A tryptophan, with its broad aromatic ring, stands out on one strand of the target, a JAB domain-containing protein from Pseudomonadota. The binder is a nanobody, and each variant is made from the best design so far. All structures and outcomes here are computed, so helpful and harmful describe a predicted interface, never a measured affinity.

Target: MQLFISSAMLAELQQLALAAVPQEVCGILFGSAGRVWSYRSAPNVAADPRCHFEIDPAILIAAERDQRRGGEPIAGYYHSHPNGPVKPSPTDAGSAAPDGRLWLILNGQDAAAWHAVENGEIYGRFNAIPLDCTGAKGQTAAE

Starting nanobody: EVQLVESGGGLVQAGGSLRLSCVASGISISPLGMAWYRQPPGNERDWVATIAVDGTYYADSVKGRFTVSRDNAKNTLYLQMNSLEPEDTATYYCWDSRRDIWGQGTLVTVSS

A model of the two together, with the target as the first chain:
């Protein structure tokens, strides 16, 4: 399994993460079959957004309902770790359903992709996914 | 301030064509996160199409009939709708998913 994301989209997400430091940013990733093509920013409504994230439930519920009716497919979620590694935390693992969705974790310099699964290697929930922004770079180079 | 303004809606006969425009102000149209949605009378909003850096993506119900495009010089997103059917009757909205900003909508009515 491999995740494709354009270098332009990743750079934009990383700039959002930098601008919000020390707070975590979060949102929804749209796409399918290992490709993310757009995102929706969401307010981080966690009680302490410096250490945790919570996507505004109204946004998440609306996106899930839309997808069930044949709408834009949800690939997964993103959030930032401004002061730590781009690895899932124990809190991330406790919050993640084992639904096979993508978790993109990033800061201004780094990004890593994770797959939420049953019995994952990281805290029993996550397996690492190779992140490829060079495939998208090859496409943007033709411009 | 960021605004999205749709236009080009109207009454059209089944089998006809229509082009919608969404003019952005306060922000440049970006290949990241721009989409068209529609709300049929009495229903919730449905996704229609998304334009992204790596291509365009469509709901199954409109594939082959609708085309999304953009004109960066005019800061405008377009939706070309061909082979229109009565079930395409809806208010059409453009959406900036990155900022969660919606336009006011433009009504399309397809008569049989």
């Amino acid at each position: 399994m491999q995740l494709f994301i354009s270098s332009a989209m990743l750079a934009e997400l990383q700039q959002l993460a930098l601008a919000a430091v020390p707070q975590e940013v979060c949102g929804i990733l749209f796409g399918s079959a290992g490709r993310v093509w757009s995102y929706r920013s969401a307010p981080n409504v966690a009680a302490d957004p410096r250490c945790h994230f919570e996507i505004d439930p109204a946004i998440l519920i609306a996106a899930e309902r839309d997808q069930r009716r044949g709408g834009e497919p949800i690939a997964g979620y993103y959030h930032s770790h401004p002061n730590g590694p781009v690895k899932p935390s124990p809190t991330d693992a406790g919050s993640a359903a084992p639904d096979g969705r993508l978790w993109l974790i990033l800061n201004g310099q780094d990004a890593a992709a994770w797959h939420a699964v049953e019995n994952g290697e990281i805290y029993g929930r996550f397996n690492a996914i190779p992140l490829d922004c060079t495939g998208a770079k090859g496409q943007t180079a033709a411009e | 301030e960021v605004q999205l303004v749709e236009s080009g809606g109207g009454l059209v006969q089944a089998g006809g064509s229509l082009r919608l425009s969404c003019v952005a102000s306060g922000i440049s149209i970006s290949p990241l996160g721009m989409a068209w949605y529609r709300q049929p009378p009495g229903n919730e909003r449905d996704w229609v199409a998304t334009i992204a850096v790596d291509g365009t993506y469509y709901a199954d119900s409109v594939k082959g009939r609708f085309t999304v495009s953009r004109d960066n010089a005019k800061n405008t997103l377009y939706l070309q709708m061909n082979s229109l059917e009565p079930e395409d009757t809806a208010t059409y909205y453009c959406w900036d998913s990155r900022r969660d900003i919606w336009g006011q909508g433009t009504l399309v009515t397809v008569s049989s």

Residues are numbered sequentially along each chain, not by an antibody scheme. CDR1, CDR2 and CDR3 are the nanobody's variable loops.

## Variant 1: positions 50 and 54

What do Thr50→Asn and Asp54→Leu, both in CDR2, do to the starting design?

Result: The pair is predicted to be harmful. Neither the start nor the variant can be placed reliably on the target, so contacts offer no explanation. The starting design stays.

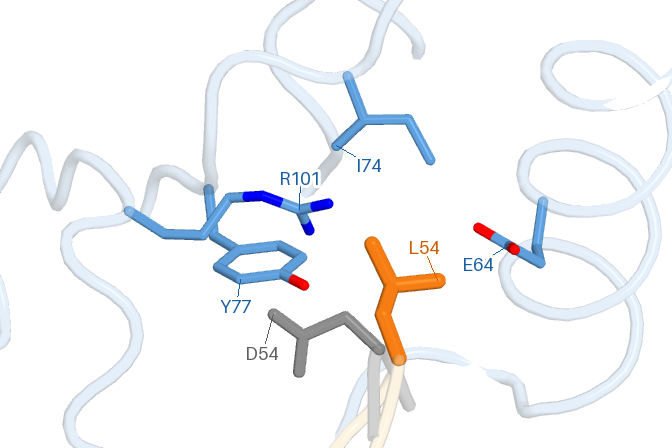
Asp54→Leu near target Glu64, Ile74, Tyr77 and Arg101, with the old binder laid onto the new pose, the old side chain gray, the new one orange and target residues blue. Throughout, dashed lines are the polar contacts of just the one model drawn; a bond that most other predictions lack is treated as absent in the text.

## Variant 2: positions 33 and 97

How does the design fare with Gly33→Asn in CDR1 and Ser97→Thr in CDR3?

Result: These replacements are predicted to be helpful, and both are kept. A credible pose now emerges. Asn33 hydrogen-bonds to the backbone of target Trp37 and rests against target Ser38, while Thr97 only grazes target Tyr39. An amide can engage a strand's exposed backbone in a way glycine cannot, though neither replacement can be credited alone.

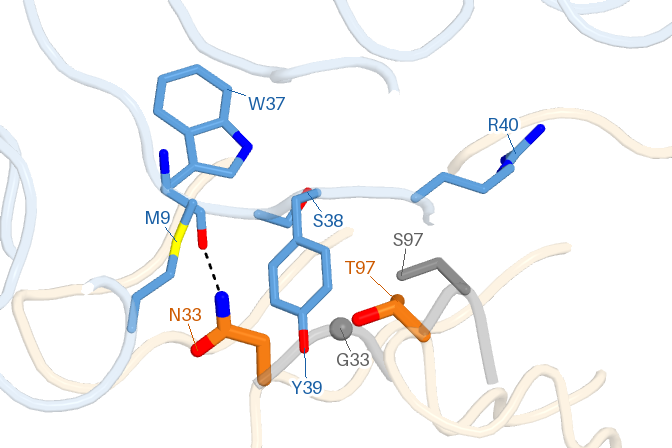
Gly33→Asn and Ser97→Thr with target Met9, Trp37, Ser38, Tyr39 and Arg40.

## Variant 3: position 32

Does Leu32→Ile in CDR1, which moves a side-chain branch, make a difference?

Result: It is predicted to be helpful and is carried forward. Leu32 has no lasting contact, whereas Ile32 nestles against Ala8, Met9 and Glu12 on a target helix. Binder Val53 also meets target Ser6, and hydrogen bonds form from the binder's Trp47 backbone to target Asp66 and from Thr97 to the backbone of target Tyr39. A better hydrophobic fit on the helix may settle the whole interface.

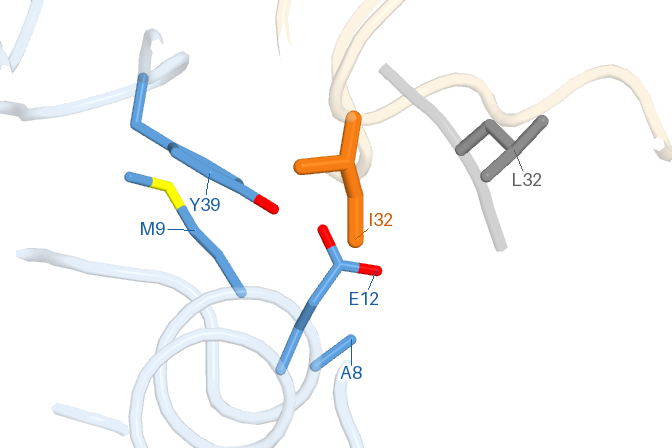
Leu32→Ile with target Ala8, Met9, Glu12 and Tyr39.

## Variant 4: position 98

What follows from Arg98→Thr in CDR3?

Result: The replacement is predicted to be very harmful, so arginine stays. Arg98 lies against target Glu12 and Tyr39 and forms a salt bridge with the glutamate. Thr98 still touches Glu12 and hydrogen-bonds to it, but has no charge to offer. Binder Asn33 regains its bond to target Trp37, yet Ile32 leaves target Ala8 and Met9, and Trp47 loses its bond to target Asp66. In this design, the salt bridge may hold the binder against the helix.

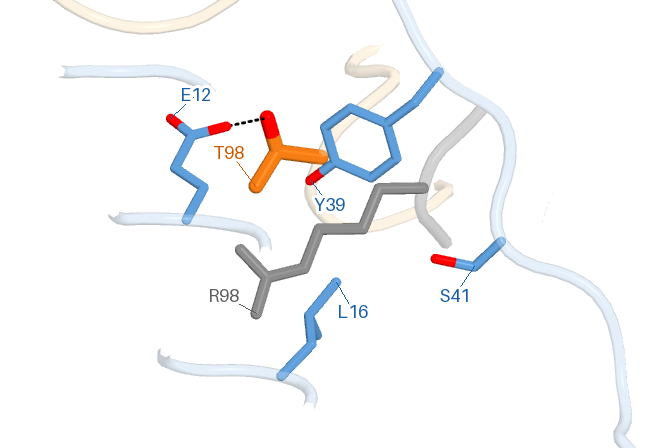
Arg98→Thr with target Glu12, Leu16, Tyr39 and Ser41.

## Variant 5: positions 54 and 97

What if Asp54→Arg in CDR2 comes with Thr97→Ile in CDR3?

Result: Together they are predicted to be very harmful and are dropped. Beforehand, Asp54 touches target Phe4 and pairs with target Arg35, and Thr97 bonds to the backbone of target Tyr39. Afterward, no dependable pose remains. Putting a positive charge near an arginine or removing threonine's hydroxyl could each be responsible.

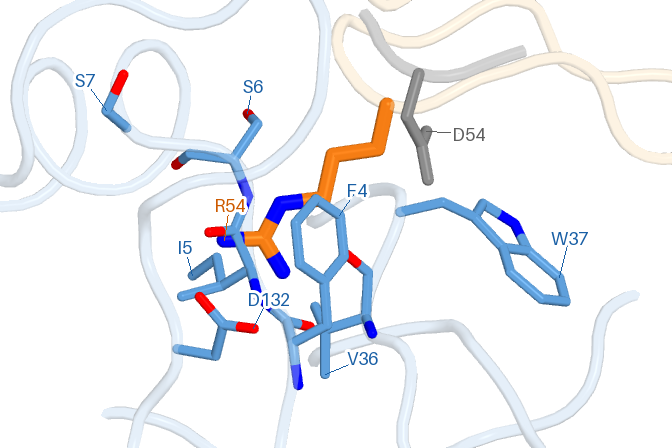
Asp54→Arg, with the variant laid onto the earlier pose, near target Phe4, Ser6, Val36 and Trp37.

## Variant 6: position 100

How does CDR3 take Asp100→Gly?

Result: This is predicted to be harmless, leaving the design about level, and it is not adopted. Asp100 forms a salt bridge with target Arg40, while glycine makes no stable contact. At target Tyr39, binder Thr97 trades its hydrogen bond for packing and Arg98 loses touch. The salt bridge appears dispensable in this setting.

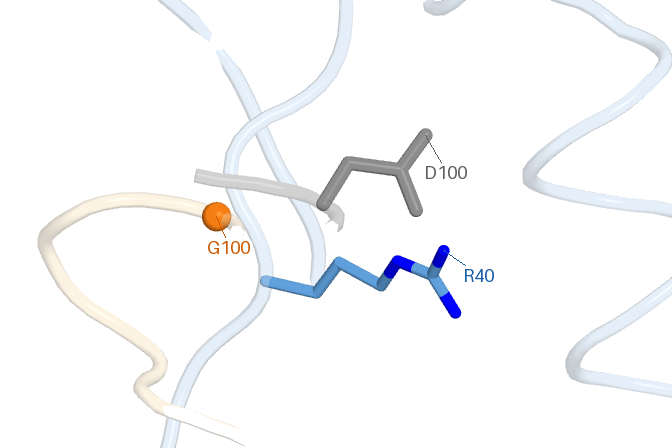
Asp100→Gly with target Arg40.

## Variant 7: positions 52 and 95

What comes of Ala52→Ser in CDR2 together with Trp95→Asp in CDR3?

Result: Predicted to be helpful, the pair enters the best design so far. Ser52 keeps alanine's packing against target Trp37 and adds a hydrogen bond to its backbone. Where Trp95 leans on target Arg40, Asp95 forms a salt bridge. Both supply a matching polar partner, so either may drive the gain.

New hydrogen bonds also link binder Asn33 to target Ser38, binder Tyr37 to target Arg40, and the backbones of binder Thr97 and target Ser41. Meanwhile, Val53 and Asp54 lose their packing against target Ser6 and Phe4, and Arg98 loses its salt bridge to target Glu12.

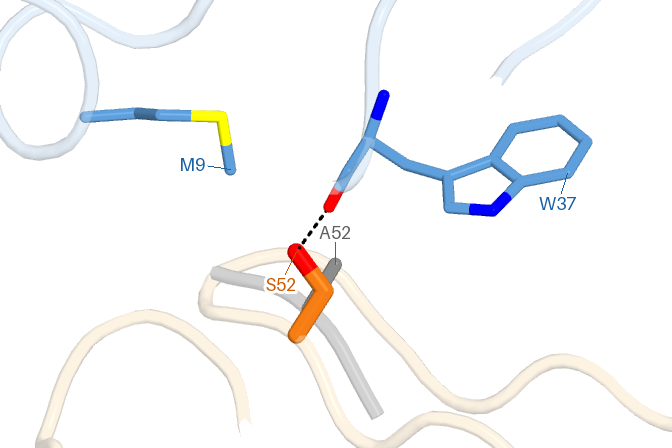
Ala52→Ser with target Met9 and Trp37.

## Variant 8: position 100

What does Asp100→Ala in CDR3 do?

Result: It is predicted to be harmful, and aspartate remains. The salt bridge with target Arg40 gives way to a faint touch from alanine. Since glycine loses the same bridge harmlessly in variant 6, charge alone cannot explain this. The bridge may matter more in the rearranged interface, or glycine may offer flexibility that alanine lacks.

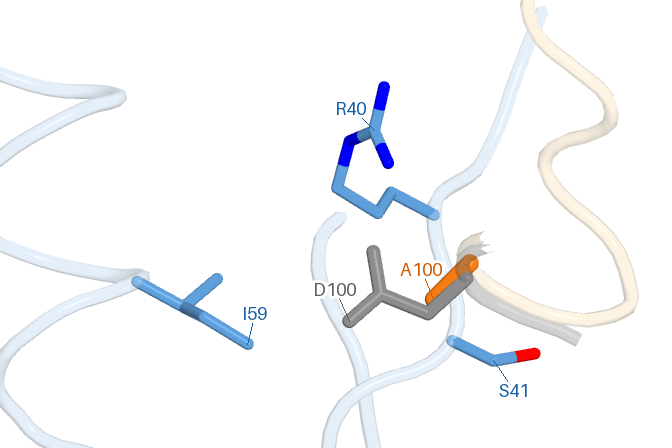
Asp100→Ala with target Arg40, Ser41 and Ile59.

## Variant 9: position 32

How does an aromatic ring fare in CDR1, with Ile32→Phe?

Result: The ring is predicted to be very harmful and is not kept. Ile32 fits against target Ala8, Met9 and Glu12, but with Phe32 the binder's placement becomes uncertain. The larger side chain may be hard to accommodate in the loop as it stands.

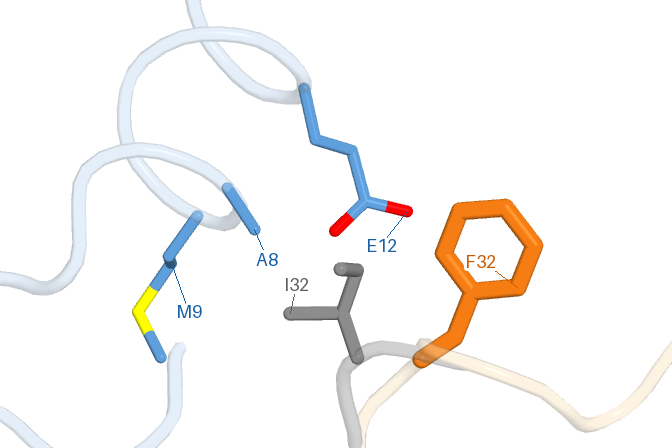
Ile32→Phe with target Ala8, Met9 and Glu12.

## Variant 10: positions 33 and 52

What happens when Asn33→Gly in CDR1 and Ser52→Ala in CDR2 restore the starting residues?

Result: The reversal is predicted to be harmful and is set aside. Asn33 bonds to target Ser38 and packs against it and Tyr39, whereas Gly33 merely brushes Ser38. Ala52 still meets target Trp37 but cannot bond to its backbone. Binder Trp102 also leaves target Arg40, although Ile32 reaches target Tyr39 and Arg98 recovers its salt bridge. The missing hydrogen bonds plausibly outweigh those gains.

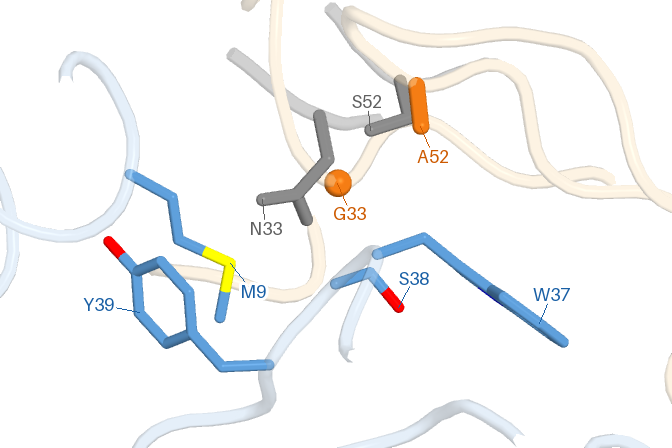
Asn33→Gly and Ser52→Ala with target Met9, Trp37, Ser38 and Tyr39.

## Variant 11: position 50

What is the effect of Thr50→Arg in CDR2?

Result: Arginine is predicted to be very harmful, so threonine stays. Thr50 hydrogen-bonds to Glu72 in a target loop. Arg50 forms a salt bridge there and packs against both Glu72 and target Ser38. It also bonds to Ser38, while binder Asn33 loses its own bond to that residue. The richer contacts do not explain the outcome, though the long side chain may crowd its neighbors.

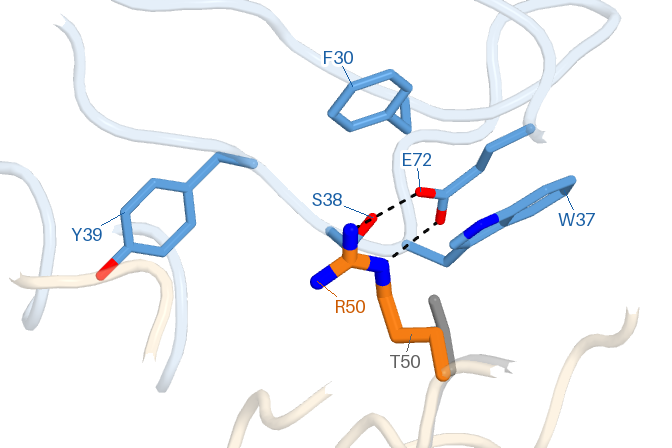
Thr50→Arg with target Phe30, Trp37, Ser38, Tyr39 and Glu72.

## Variant 12: position 53

Does one extra carbon matter, with Val53→Leu in CDR2?

Result: It is predicted to be very harmful, and valine is retained. Val53 skims target Ser6, and Leu53 only skims target Ser6 and Ala8, which hardly accounts for so large an effect. Binder Asn33 again loses its bond to target Ser38, suggesting an indirect disturbance.

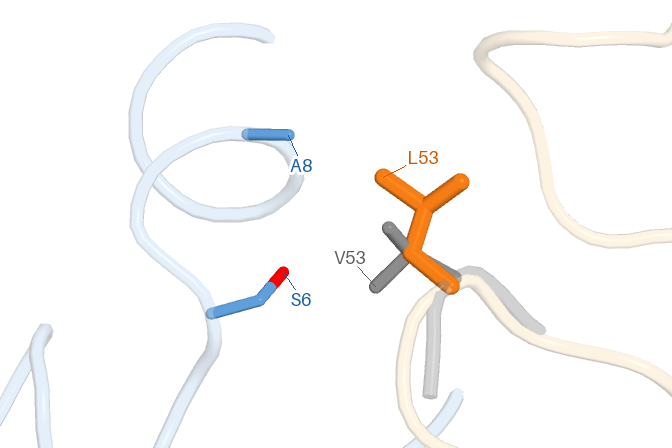
Val53→Leu with target Ser6 and Ala8.

## Variant 13: positions 30 and 33

How do Ser30→Asn and Asn33→Arg play out in CDR1?

Result: This combination is predicted to be very harmful and is discarded. Ser30 lightly touches target Glu12, while Asn30 finds no regular partner. Arg33 rests on target Ser38 without asparagine's hydrogen bond or its contact with target Tyr39. The binder shifts, breaking Thr97's backbone bond to target Ser41 and Asp100's salt bridge to target Arg40. Arginine may be too long here, but its effect is not isolated.

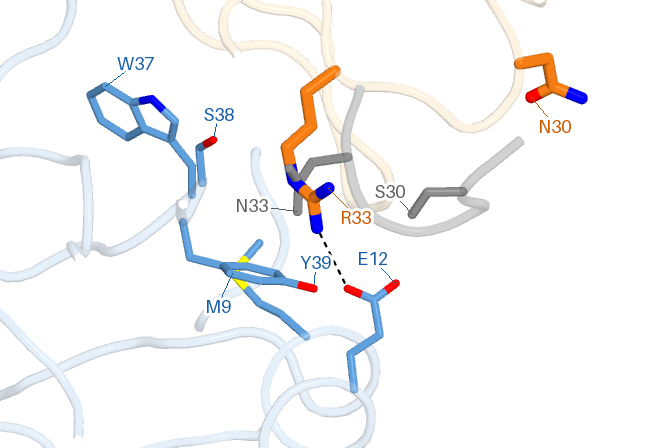
Asn33→Arg and Ser30→Asn with target Met9, Glu12, Trp37, Ser38 and Tyr39.

## Variant 14: positions 50 and 95

Where do Thr50→Met in CDR2 and Asp95→Ser in CDR3 lead?

Result: They are predicted to be very harmful, and neither is kept. The variant has no convincing pose. Methionine lacks the hydroxyl that Thr50 offers target Glu72, and serine lacks the charge that pairs Asp95 with target Arg40. Either loss could unsettle the interface.

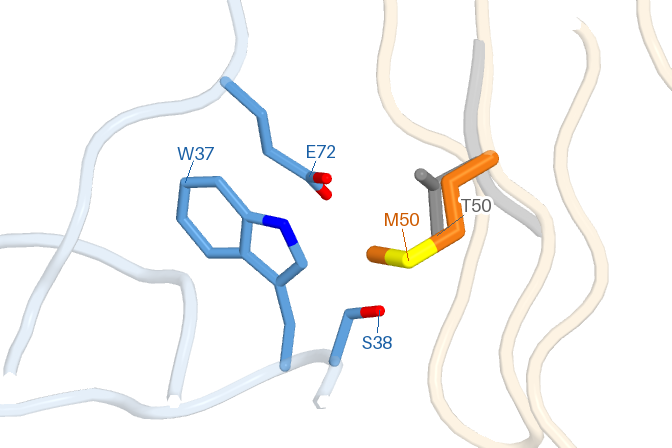
Thr50→Met, with the variant laid onto the earlier pose, near target Trp37, Ser38 and Glu72.

## Variant 15: positions 32 and 33

What if Ile32→Phe is paired with Asn33→Gly in CDR1?

Result: The pair is predicted to be harmful, leaving the best design so far unchanged. Phe32 covers target Ala8, Met9 and Glu12 as isoleucine does, but Gly33 gives up the bond to target Ser38. In a shifted pose, binder Trp47 meets target Pro73, Thr50 meets target Trp37, and Arg98 swaps packing for a salt bridge at target Glu12. Thr97 loses its hold on target Arg40 and Ser41. The harm is smaller than with Phe32 alone, perhaps because glycine makes room for the ring.

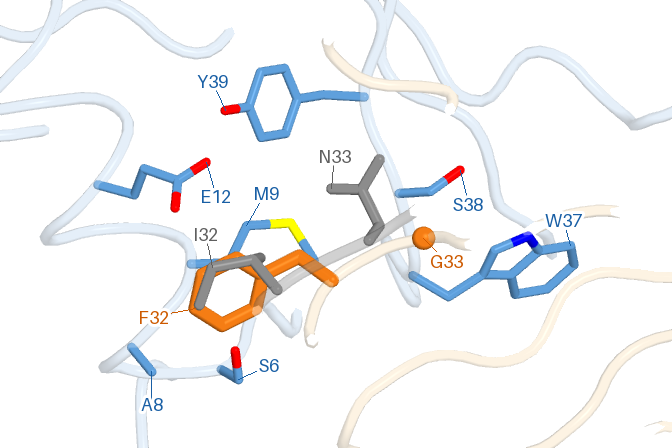
Ile32→Phe and Asn33→Gly with target Ala8, Met9, Glu12, Trp37, Ser38 and Tyr39.

## Variant 16: position 98

What does Arg98→Thr do in CDR3 now that Ser52 and Asp95 are present?

Result: This time it is predicted to be helpful and is kept. Arg98 touches target Glu12 and Tyr39 without a salt bridge. Thr98 stays against Tyr39, and its backbone hydrogen-bonds to target Ser41, though binder Asn33 no longer packs against Tyr39. Unlike in variant 4, there is no charge pair to lose, which may let a shorter side chain draw the loop toward the strand.

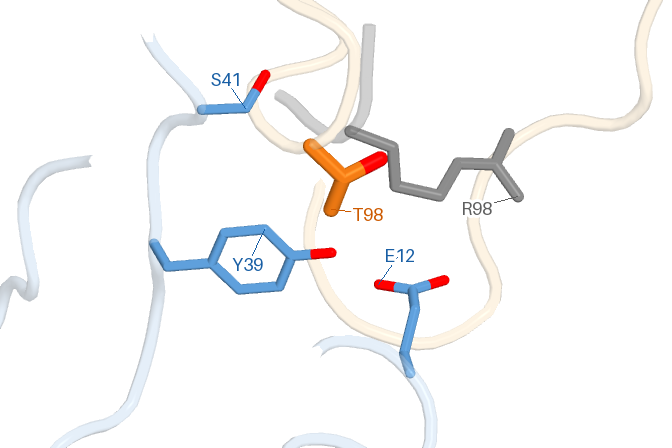
Arg98→Thr with target Glu12, Tyr39 and Ser41.

## What this target wants

Variant 16 is the best design overall, with a confidently modelled interface that is predicted to be far better than the start. It carries Leu32→Ile, Gly33→Asn, Ala52→Ser, Trp95→Asp, Ser97→Thr and Arg98→Thr.

Final nanobody: EVQLVESGGGLVQAGGSLRLSCVASGISISPINMAWYRQPPGNERDWVATISVDGTYYADSVKGRFTVSRDNAKNTLYLQMNSLEPEDTATYYCDDTTRDIWGQGTLVTVSS

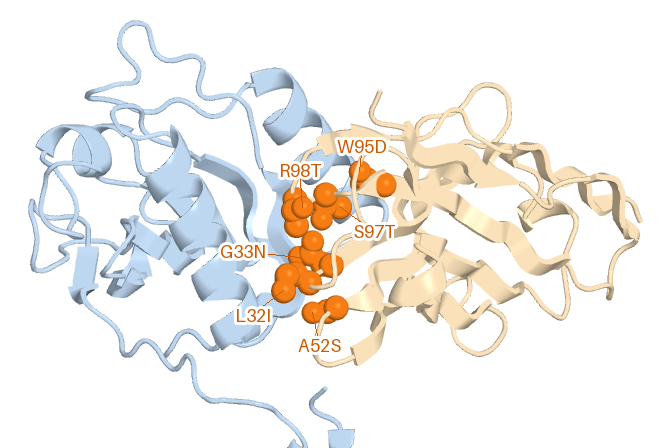
The whole final complex, with the target pale blue, the binder pale orange and side chains that differ from the start as orange spheres.

The predictions favor small polar side chains along the target strand from Trp37 to Ser41, where binder Asn33, Ser52, Thr97 and Thr98 form hydrogen bonds, often involving backbone atoms. They favor acidic partners for the target's arginines: Asp95 and Asp100 for Arg40, and Asp54 for Arg35. Against the target helix at Ala8, Met9 and Glu12, they prefer compact, hydrophobic Ile32 to leucine or phenylalanine, and beside target Glu72 they keep the short, polar Thr50.

Binder residues that no variant tests complete the modelled interface. Tyr37 and Trp102 meet target Arg40, Tyr57 lies on target Trp37, and Trp47 engages target Asp66, Gly71 and Glu72. Glu44 and Asp46 pair with target Arg65 and Arg69, although Asp46 also sits near the like charge of target Asp66.

The predictions disfavor larger side chains at binder positions 50 and 53, along with combinations that remove Asn33 or the negative charge at 54 or 95. At position 98, they favor arginine while it pairs with target Glu12 and threonine once that pairing is gone, so a rejected replacement can deserve another look after the interface changes.